Researcher: The target is a Tox-REase-5 domain-containing protein from Burkholderia.

Target sequence: MQRRNWSMSDNSREYQGRITGFPYSVEEAWSMEWVWQRDFDGFRPESCLLIEAKAKYDQFLNKLDVPYTKAFDDMEEQAAGQAAIVDDHPPARLKWYFQTERTWNYMRAPLARLHIQSEWVP

Starting binder: NLEEEQKLAREMAENLVELKQENDKIPGFDKSKSRSKVTSAEFTPDGKLKVTLKVESFDDNGKKLSEKTITIEEPLLQ

Computed backbone of the complex, before any changes:
Amino acid sequence: MQRRNWSMSDNSREYQGRITGFPYSVEEAWSMEWVWQRDFDGFRPESCLLIEAKAKYDQFLNKLDVPYTKAFDDMEEQAAGQAAIVDDHPPARLKWYFQTERTWNYMRAPLARLHIQSEWVP
Amino acid sequence: NLEEEQKLAREMAENLVELKQENDKIPGFDKSKSRSKVTSAEFTPDGKLKVTLKVESFDDNGKKLSEKTITIEEPLLQ
């Protein structure tokens, strides 16, 4: 567990802390993260589960739910990098949580192809 | 209106920068010893999101070593 002072929206910082149970401060602008070759938002040791929490990314989808920036390309790149690490370390598993349904619906197929579980949790 | 546009630009900028930080796509950014903050964001006339990021670096004792401003321009696809 390592402290990160990088830029995050207040909502993203709160959502990550709520989903992972890791300490954070919106006011002081820091989050605790799990560092295992790369950053993961959290870790549940009792189930060997690595956690990623994605807050609000619907603003990067058009009215037809098609991405109009590279935000979702970057998100898939993050998933691929995490998957490569997790695949090398059975019995570790990875689950992505999404605050919003539209983003989850877009990402669930790409994540499944990488063997990453996902769930919409507002 | 301008206030709503600036708020949207800021919200998009923070989430885009978060993804770039996660993927090590910010040149010269050391996750372990740096603090970063989006300081401005705007939509440009040529269809990009322009983001200014302040990055402060620190030593192991918490002493500030440097500060720099990084500009990121994200194309808005059509």
């Amino acid at each position: 567990m390592q402290r990160r002072n990088w830029s995050m929206s207040d909502n993203s910082r709160e959502y990550q802390g709520r989903i992972t149970g890791f300490p954070y401060s919106v006011e002081e602008a820091w989050s605790m993260e799990w560092v295992w070759q790369r950053d993961f938002d959290g870790f549940r040791p009792e189930s060997c589960l690595l956690i990623e929490a994605k807050a609000k990314y619907d603003q990067f989808l058009n009215k037809l739910d098609v991405p109009y920036t590279k935000a979702f390309d970057d998100m898939e790149e993050q998933a691929a990098g995490q998957a490569a690490i997790v695949d090398d370390h059975p019995p570790a598993r990875l689950k992505w949580y999404f605050q919003t349904e539209r983003t989850w619906n877009y990402m669930r197929a790409p994540l499944a192809r990488l063997h990453i579980q996902s769930e919409w949790v507002p | 209106n301008l206030e709503e546009e600036q708020k949207l630009a800021r919200e998009m900028a923070e989430n885009l920068v978060e993804l770039k930080q996660e993927n090590d796509k910010i040149p010269g950014f050391d996750k372990s010893k740096s603090r970063s903050k989006v300081t401005s964001a705007e939509f440009t006339p040529d269809g990009k999101l322009k983001v200014t990021l302040k990055v402060e670096s620190f030593d192991d004792n918490g002493k500030k070593l440097s500060e720099k401003t990084i500009t990121i321009e994200e194309p808005l696809l059509q």

All structures and binding effects here are computed estimates, untested by experiment.

Consider Met12Ile+Gln21Phe+Ser36Val in the binder. Does it raise, lower, or preserve binding?

Modeller: Lowers it sharply, by prediction. In the parent sequence, Met12 rests against target Gln59 and Phe60, while Gln21 and Ser36 hydrogen-bond to the backbone of target Ser7. Phenylalanine and valine side chains cannot make such bonds, but the variant has no reliable placement, so the cause is uncertain.

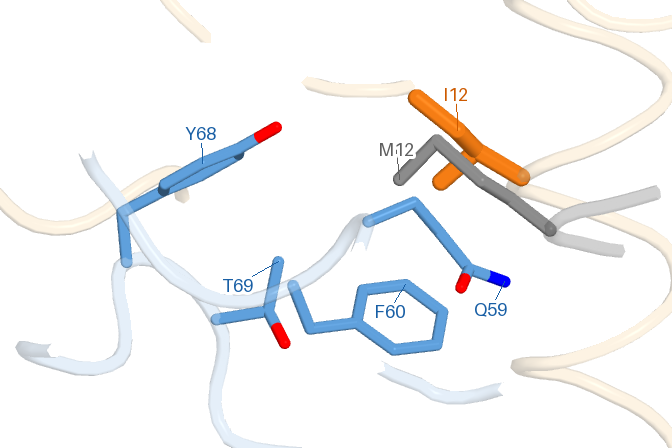
Met12Ile near target Gln59 and Phe60, with the old side chain gray, the new one orange and target residues blue. Only one of the repeated predictions is pictured each time, with dashes for its possible hydrogen bonds; a bond that most other predictions lack is treated as absent in the text.

Researcher: Can I order Lys20Asn+Lys31Glu+Val38Asn without worrying about losing binding?

Modeller: No, predicted binding drops steeply. The edits remove Lys20's salt bridge to target Asp74 and put an acid where Lys31 meets target Arg4 and Trp6. Either could hurt, though the complex is too uncertain to tell, or to show whether Val38's backbone bond to target Ser7 survives.

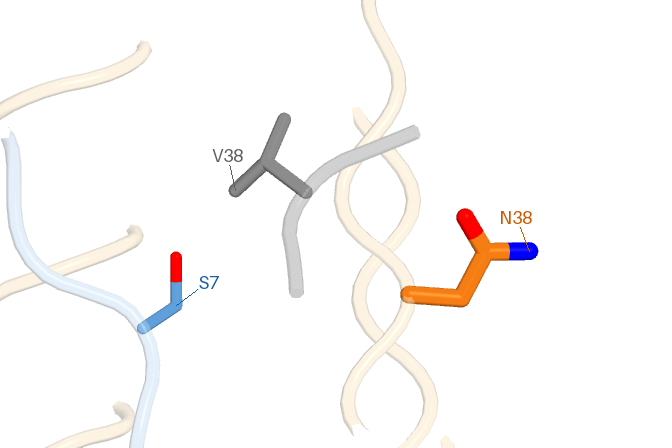
Val38Asn beside target Ser7, with the variant overlaid on the parent sequence's pose.

Researcher: What is the expected affinity change for Lys25His+Leu53Met+Leu76His?

Modeller: A predicted decrease. Lys25's salt bridges to target Asp74 and Glu77 become hydrogen bonds, His76 only grazes target Tyr68 where leucine packed, and Met53 makes no lasting contact. A mostly neutral histidine probably suits that acidic patch less well.

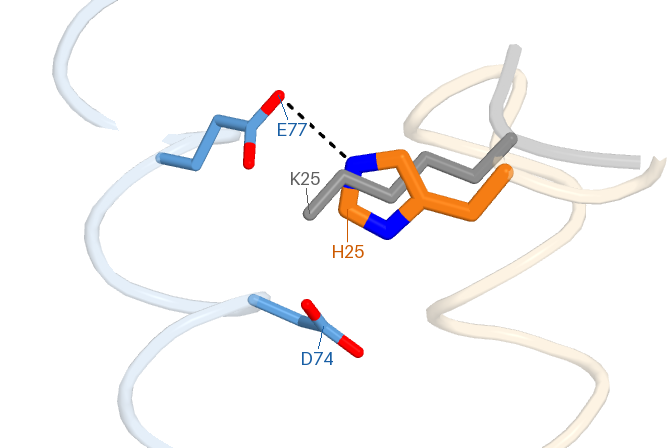
Lys25His facing target Asp74 and Glu77.

Researcher: Say what Leu19Val+Gln21Ile+Lys31Val does to the interaction.

Modeller: It loosens the modelled interaction greatly. Leu19, on the binder's helix, sits among target Tyr57, Ala71, Asp74 and Met75, and the shorter valine misses Ala71. Ile21 loses the bond to target Ser7, although it and Val31 keep their packing. An underfilled pocket is one plausible cause.

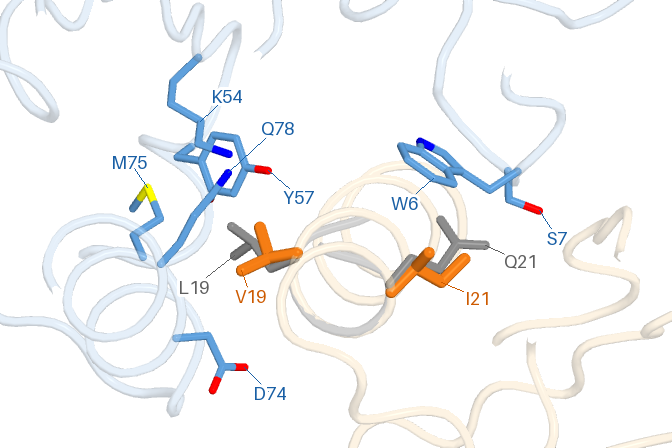
Leu19Val and Gln21Ile with target Trp6, Ser7, Tyr57 and Met75.

Researcher: Is binding lower or higher after Met12Ile+Leu77Asn?

Modeller: Lower, in the prediction. Ile12 keeps target Phe60 but loses Gln59. In the binder's tail, Asn77 gives up leucine's packing against target Tyr68 and Thr69 and its backbone bond to Tyr68. This round cannot separate those losses.

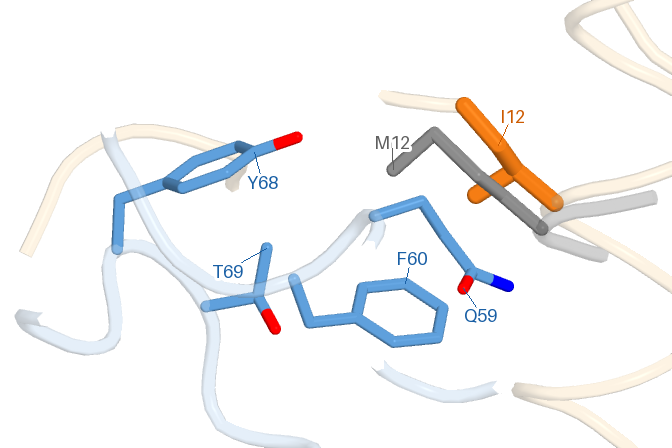
Met12Ile with target Gln59, Phe60, Tyr68 and Thr69.

Researcher: What happens to binding if we go with Glu14Tyr+Glu22His?

Modeller: It is predicted to improve, and both edits enter the parent sequence. Glu22 lies near target Glu33, Asp41 and Glu52, so histidine probably relieves repulsion while keeping contact with target Trp6, Arg38 and Gln78. Tyr14 may contribute too, covering target Met8 as well as Ser9.

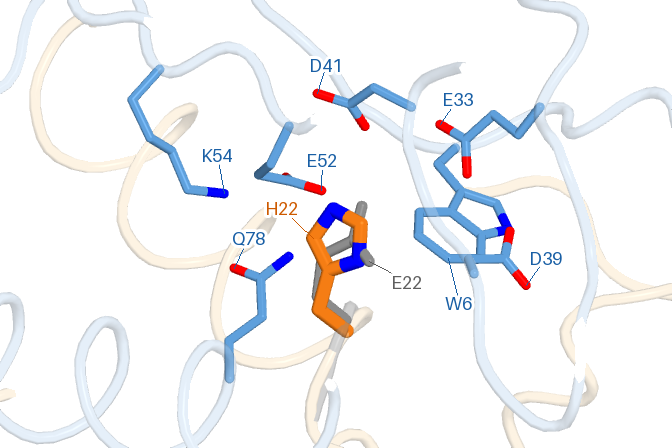
Glu22His among target Trp6, Glu33, Asp41 and Glu52.

Researcher: Consider Leu19Gln+Ser34Thr. Does it raise, lower, or preserve binding?

Modeller: Lowers it greatly, as modelled. Gln19 bonds to target Gln78 but loses Ala71, and a polar amide may be costly in that largely hydrophobic pocket. Thr34 loses a faint contact with target Asn5, and binder Ser36 loses its backbone pairing with target Asn5 and Ser7.

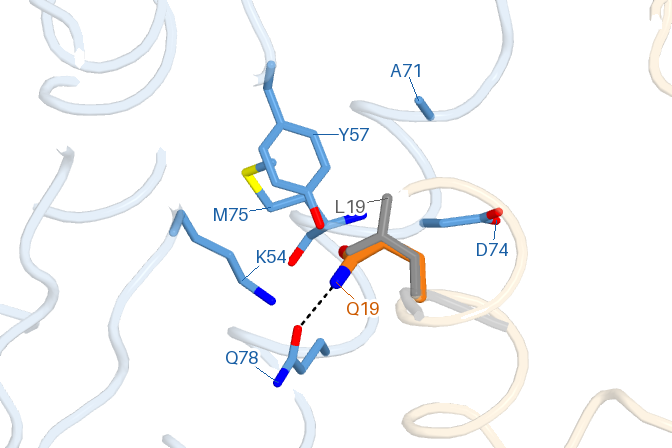
Leu19Gln among target Tyr57, Ala71, Met75 and Gln78.

Researcher: Can I order Gln21Ile+Lys37Glu+Leu77Asn without losing binding?

Modeller: Yes, binding is expected to improve, so all three carry forward. Ile21 gives up the bond to target Ser7 but offers target Trp6 a nonpolar neighbour. Glu37's backbone now bonds to that serine, while Asn77 loosens its hold on target Tyr68. Two of these edits appeared in losing rounds, so a combination's result need not apply to each member.

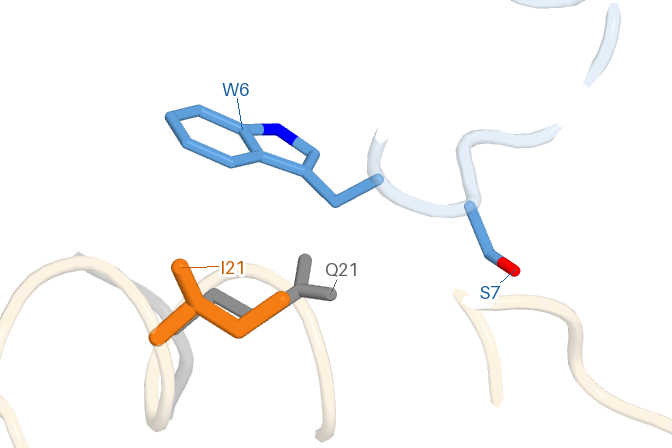
Gln21Ile beside target Trp6 and Ser7.

Researcher: What is the expected affinity change for Leu8Tyr+Leu19Thr+Asn23Met?

Modeller: A large predicted decrease, with no dependable bound structure. In the parent sequence, Leu8 touches target Gln59, Leu19 fills its pocket, and Asn23 bonds to the backbone of target Asp74 and Gln78. Threonine may underfill the pocket, and methionine lacks asparagine's bonding amide.

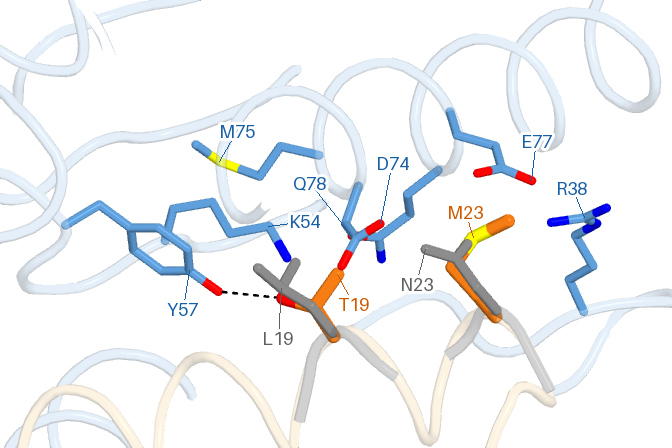
Leu19Thr and Asn23Met with target Tyr57, Asp74, Met75 and Gln78.

Researcher: Say what Glu11Asn+His22Tyr+Glu37Tyr does to the interaction.

Modeller: It is predicted to loosen it severely, leaving the binder's position unclear. Beforehand, Glu11 skims target Gln59, Glu37's backbone bonds to target Ser7, and His22 fits against target Trp6 and Gln78. Tyrosine might be too bulky at 22, but that is conjecture.

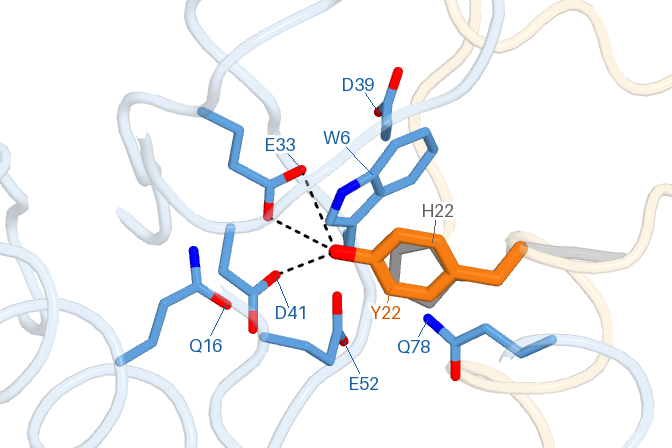
His22Tyr near target Trp6, Asp39 and Gln78.

Researcher: Is binding lower or higher after Glu11Phe+Glu37Gln+Asn77Ser?

Modeller: Lower, as computed. Phe11 gains packing on target Lys56 and Gln59, Gln37 keeps the bond to target Ser7, and Ser77 pairs with the backbone of target Tyr68. Binder Leu8 loses target Gln59, but the contacts don't clearly explain the decline.

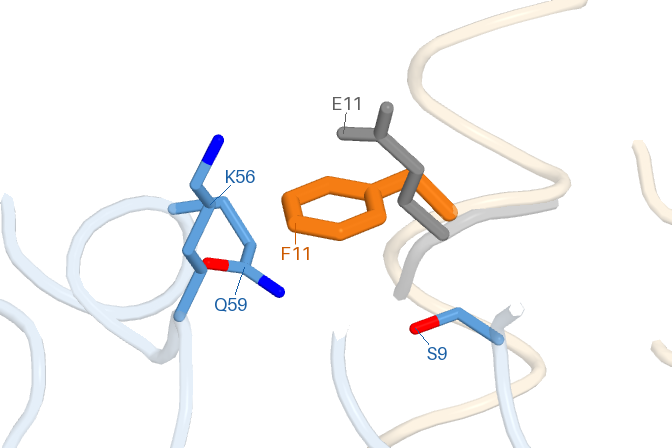
Glu11Phe beside target Lys56 and Gln59.

Researcher: What happens if we go with Leu19Ile+Ser36Ile+Val38Ile?

Modeller: Predicted binding gets much weaker. Ile19 misses target Ala71, suggesting that leucine's shape matters as well as its hydrophobicity. On the binder's first strand, Ile36 loses target Asn5 and Trp6, keeping only backbone pairing with Ser7, and Ile38 loses its bond to that serine.

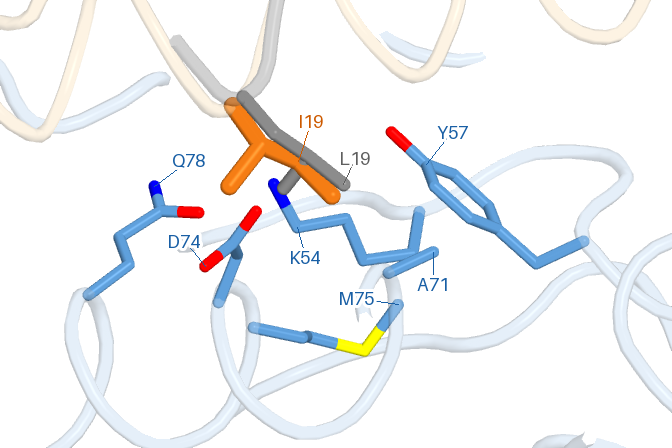
Leu19Ile among target Tyr57, Ala71, Asp74 and Met75.

Researcher: Consider Ile70Val+Gln78Val. Does it raise, lower, or preserve binding?

Modeller: Preserves it, by prediction, and the parent sequence stays. Binder position 70 has no lasting target contact either way. The terminal Val78 only brushes target Pro67 and Tyr68, so glutamine's packing on Tyr68 seems to matter little.

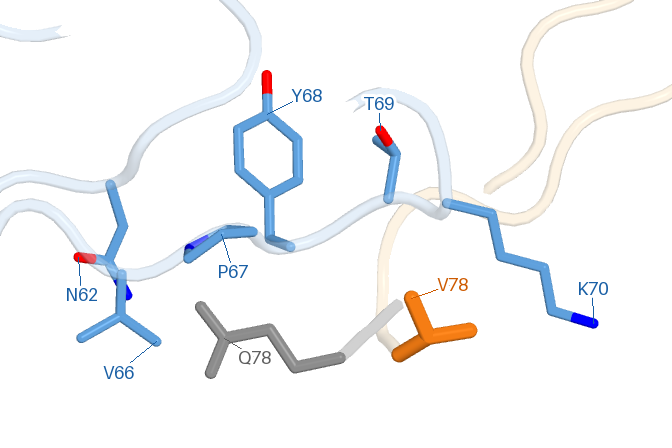
Binder Gln78Val near target Pro67 and Tyr68.

Researcher: Can I order Ser32Asp+Thr39Val+Leu53Ala without losing binding?

Modeller: Yes, predicted binding improves, and all three join the parent sequence. In a binder loop, Asp32 forms a salt bridge with target Arg4, which serine hardly reached. Val39 and Ala53 make no persistent target contact, so the charge pair is the likeliest explanation, though it isn't isolated.

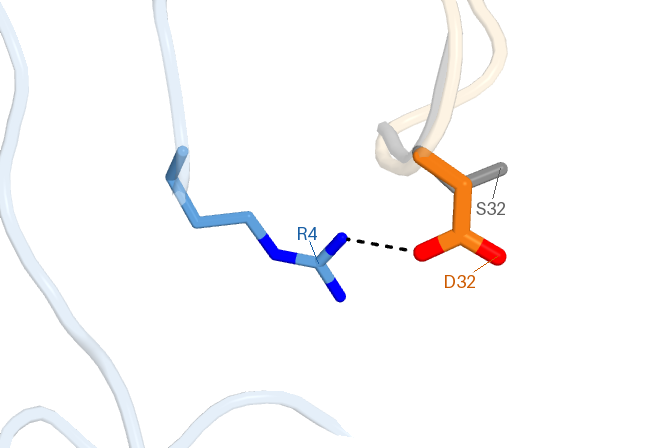
Ser32Asp beside target Arg4.

Researcher: What is the expected affinity change for Asn23Leu+Arg35His+Gln78Tyr?

Modeller: A large computed decrease. Leu23 still packs but loses asparagine's bonds to the backbone of target Asp74 and Gln78. His35 keeps target Asn5, and Tyr78 adds bonds to target Tyr68 and Asp73. Those gains may be outweighed along the helix, where binder Leu16, Glu18 and His22 also lose packing.

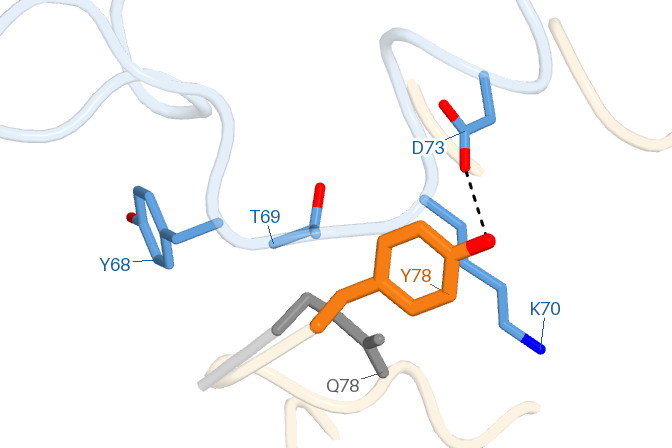
Binder Gln78Tyr with target Tyr68, Thr69, Lys70 and Asp73.

Researcher: Say what Glu11Val+Pro75Leu+Leu76Val does to the interaction.

Modeller: It loosens the predicted interaction considerably. Binder positions 11 and 75 remain marginal contacts, and Val76 touches target Thr69 as well as Tyr68. However, binder Asn77 loses the backbone bond to Tyr68 that it makes in the current parent sequence. Proline's rigidity may help align that tail.

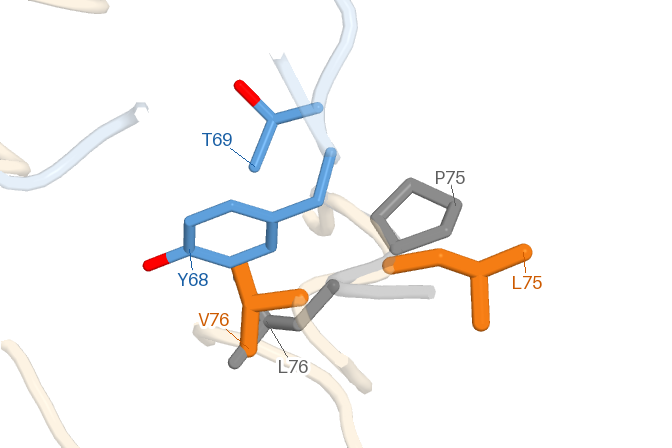
Leu76Val and Pro75Leu beside target Tyr68 and Thr69.

Researcher: Is binding lower or higher after Ser36Gln+Val38Leu+Glu74Gln?

Modeller: Neither; it is predicted to be essentially the same, and the edits aren't kept. Gln36 and Leu38 retain the strand's backbone bonds, which may explain the tolerance. Gln36 adds a bond to target Ser7, while Gln74 loses one to target Lys70.

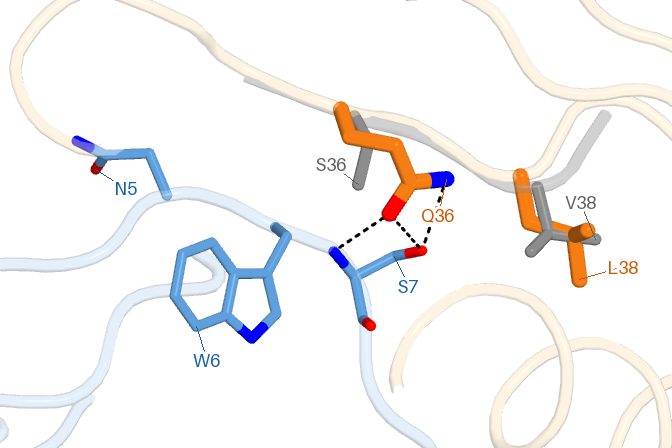
Ser36Gln and Val38Leu along target Asn5, Trp6 and Ser7.

Researcher: What happens if we go with Asn23Lys+Asn77Tyr?

Modeller: Modelled binding gets much weaker. Lys23 trades asparagine's bonds to the target backbone for salt bridges with target Asp74 and Glu77, while binder Lys25 loses its own bridge to Glu77. Tyr77 adds packing on target Tyr68 and Thr69. The new contacts apparently cannot replace the old ones.

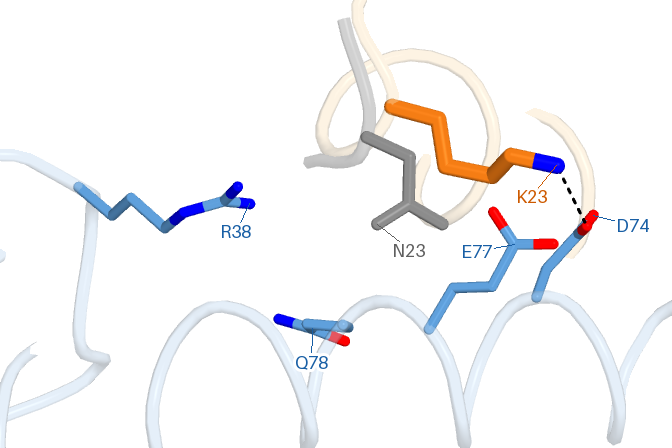
Asn23Lys with target Asp74, Glu77 and Gln78.

Researcher: Which design is best overall?

Modeller: The one carrying Glu14Tyr+Gln21Ile+Glu22His+Ser32Asp+Lys37Glu+Thr39Val+Leu53Ala+Leu77Asn. It is predicted to bind far better than the start, with a confidently modelled interface.

Its sequence: NLEEEQKLAREMAYNLVELKIHNDKIPGFDKDKSRSEVVSAEFTPDGKLKVTAKVESFDDNGKKLSEKTITIEEPLNQ

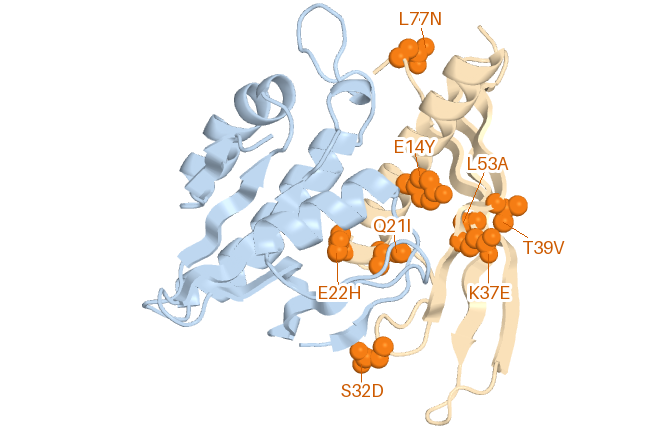
The whole final complex, with the target pale blue, the binder pale orange and side chains that differ from the start as orange spheres.

Researcher: What does this target want from a binder?

Modeller: The predictions favor a helix with leucine at 19, reaching target Tyr57, Ala71 and Met75, and asparagine at 23, bonding to the target backbone. Every variant replacing either fares far worse, though always alongside other edits. They also favor Met12 against target Phe60, Tyr14 over target Met8, and Ile21 and His22 around target Trp6.

Beyond the helix, they favor complementary charges, with Lys25 near target Glu77 and Asp32 near target Arg4. Backbone bonds run from binder positions 36 and 38 to the target's Asn5 to Ser7 stretch, and from the tail following Pro75 to target Tyr68.

They argue against an acid at binder position 22, polar or beta-branched residues at 19, beta-branched residues at 36, and extra peripheral contacts gained at the expense of the helix's fit.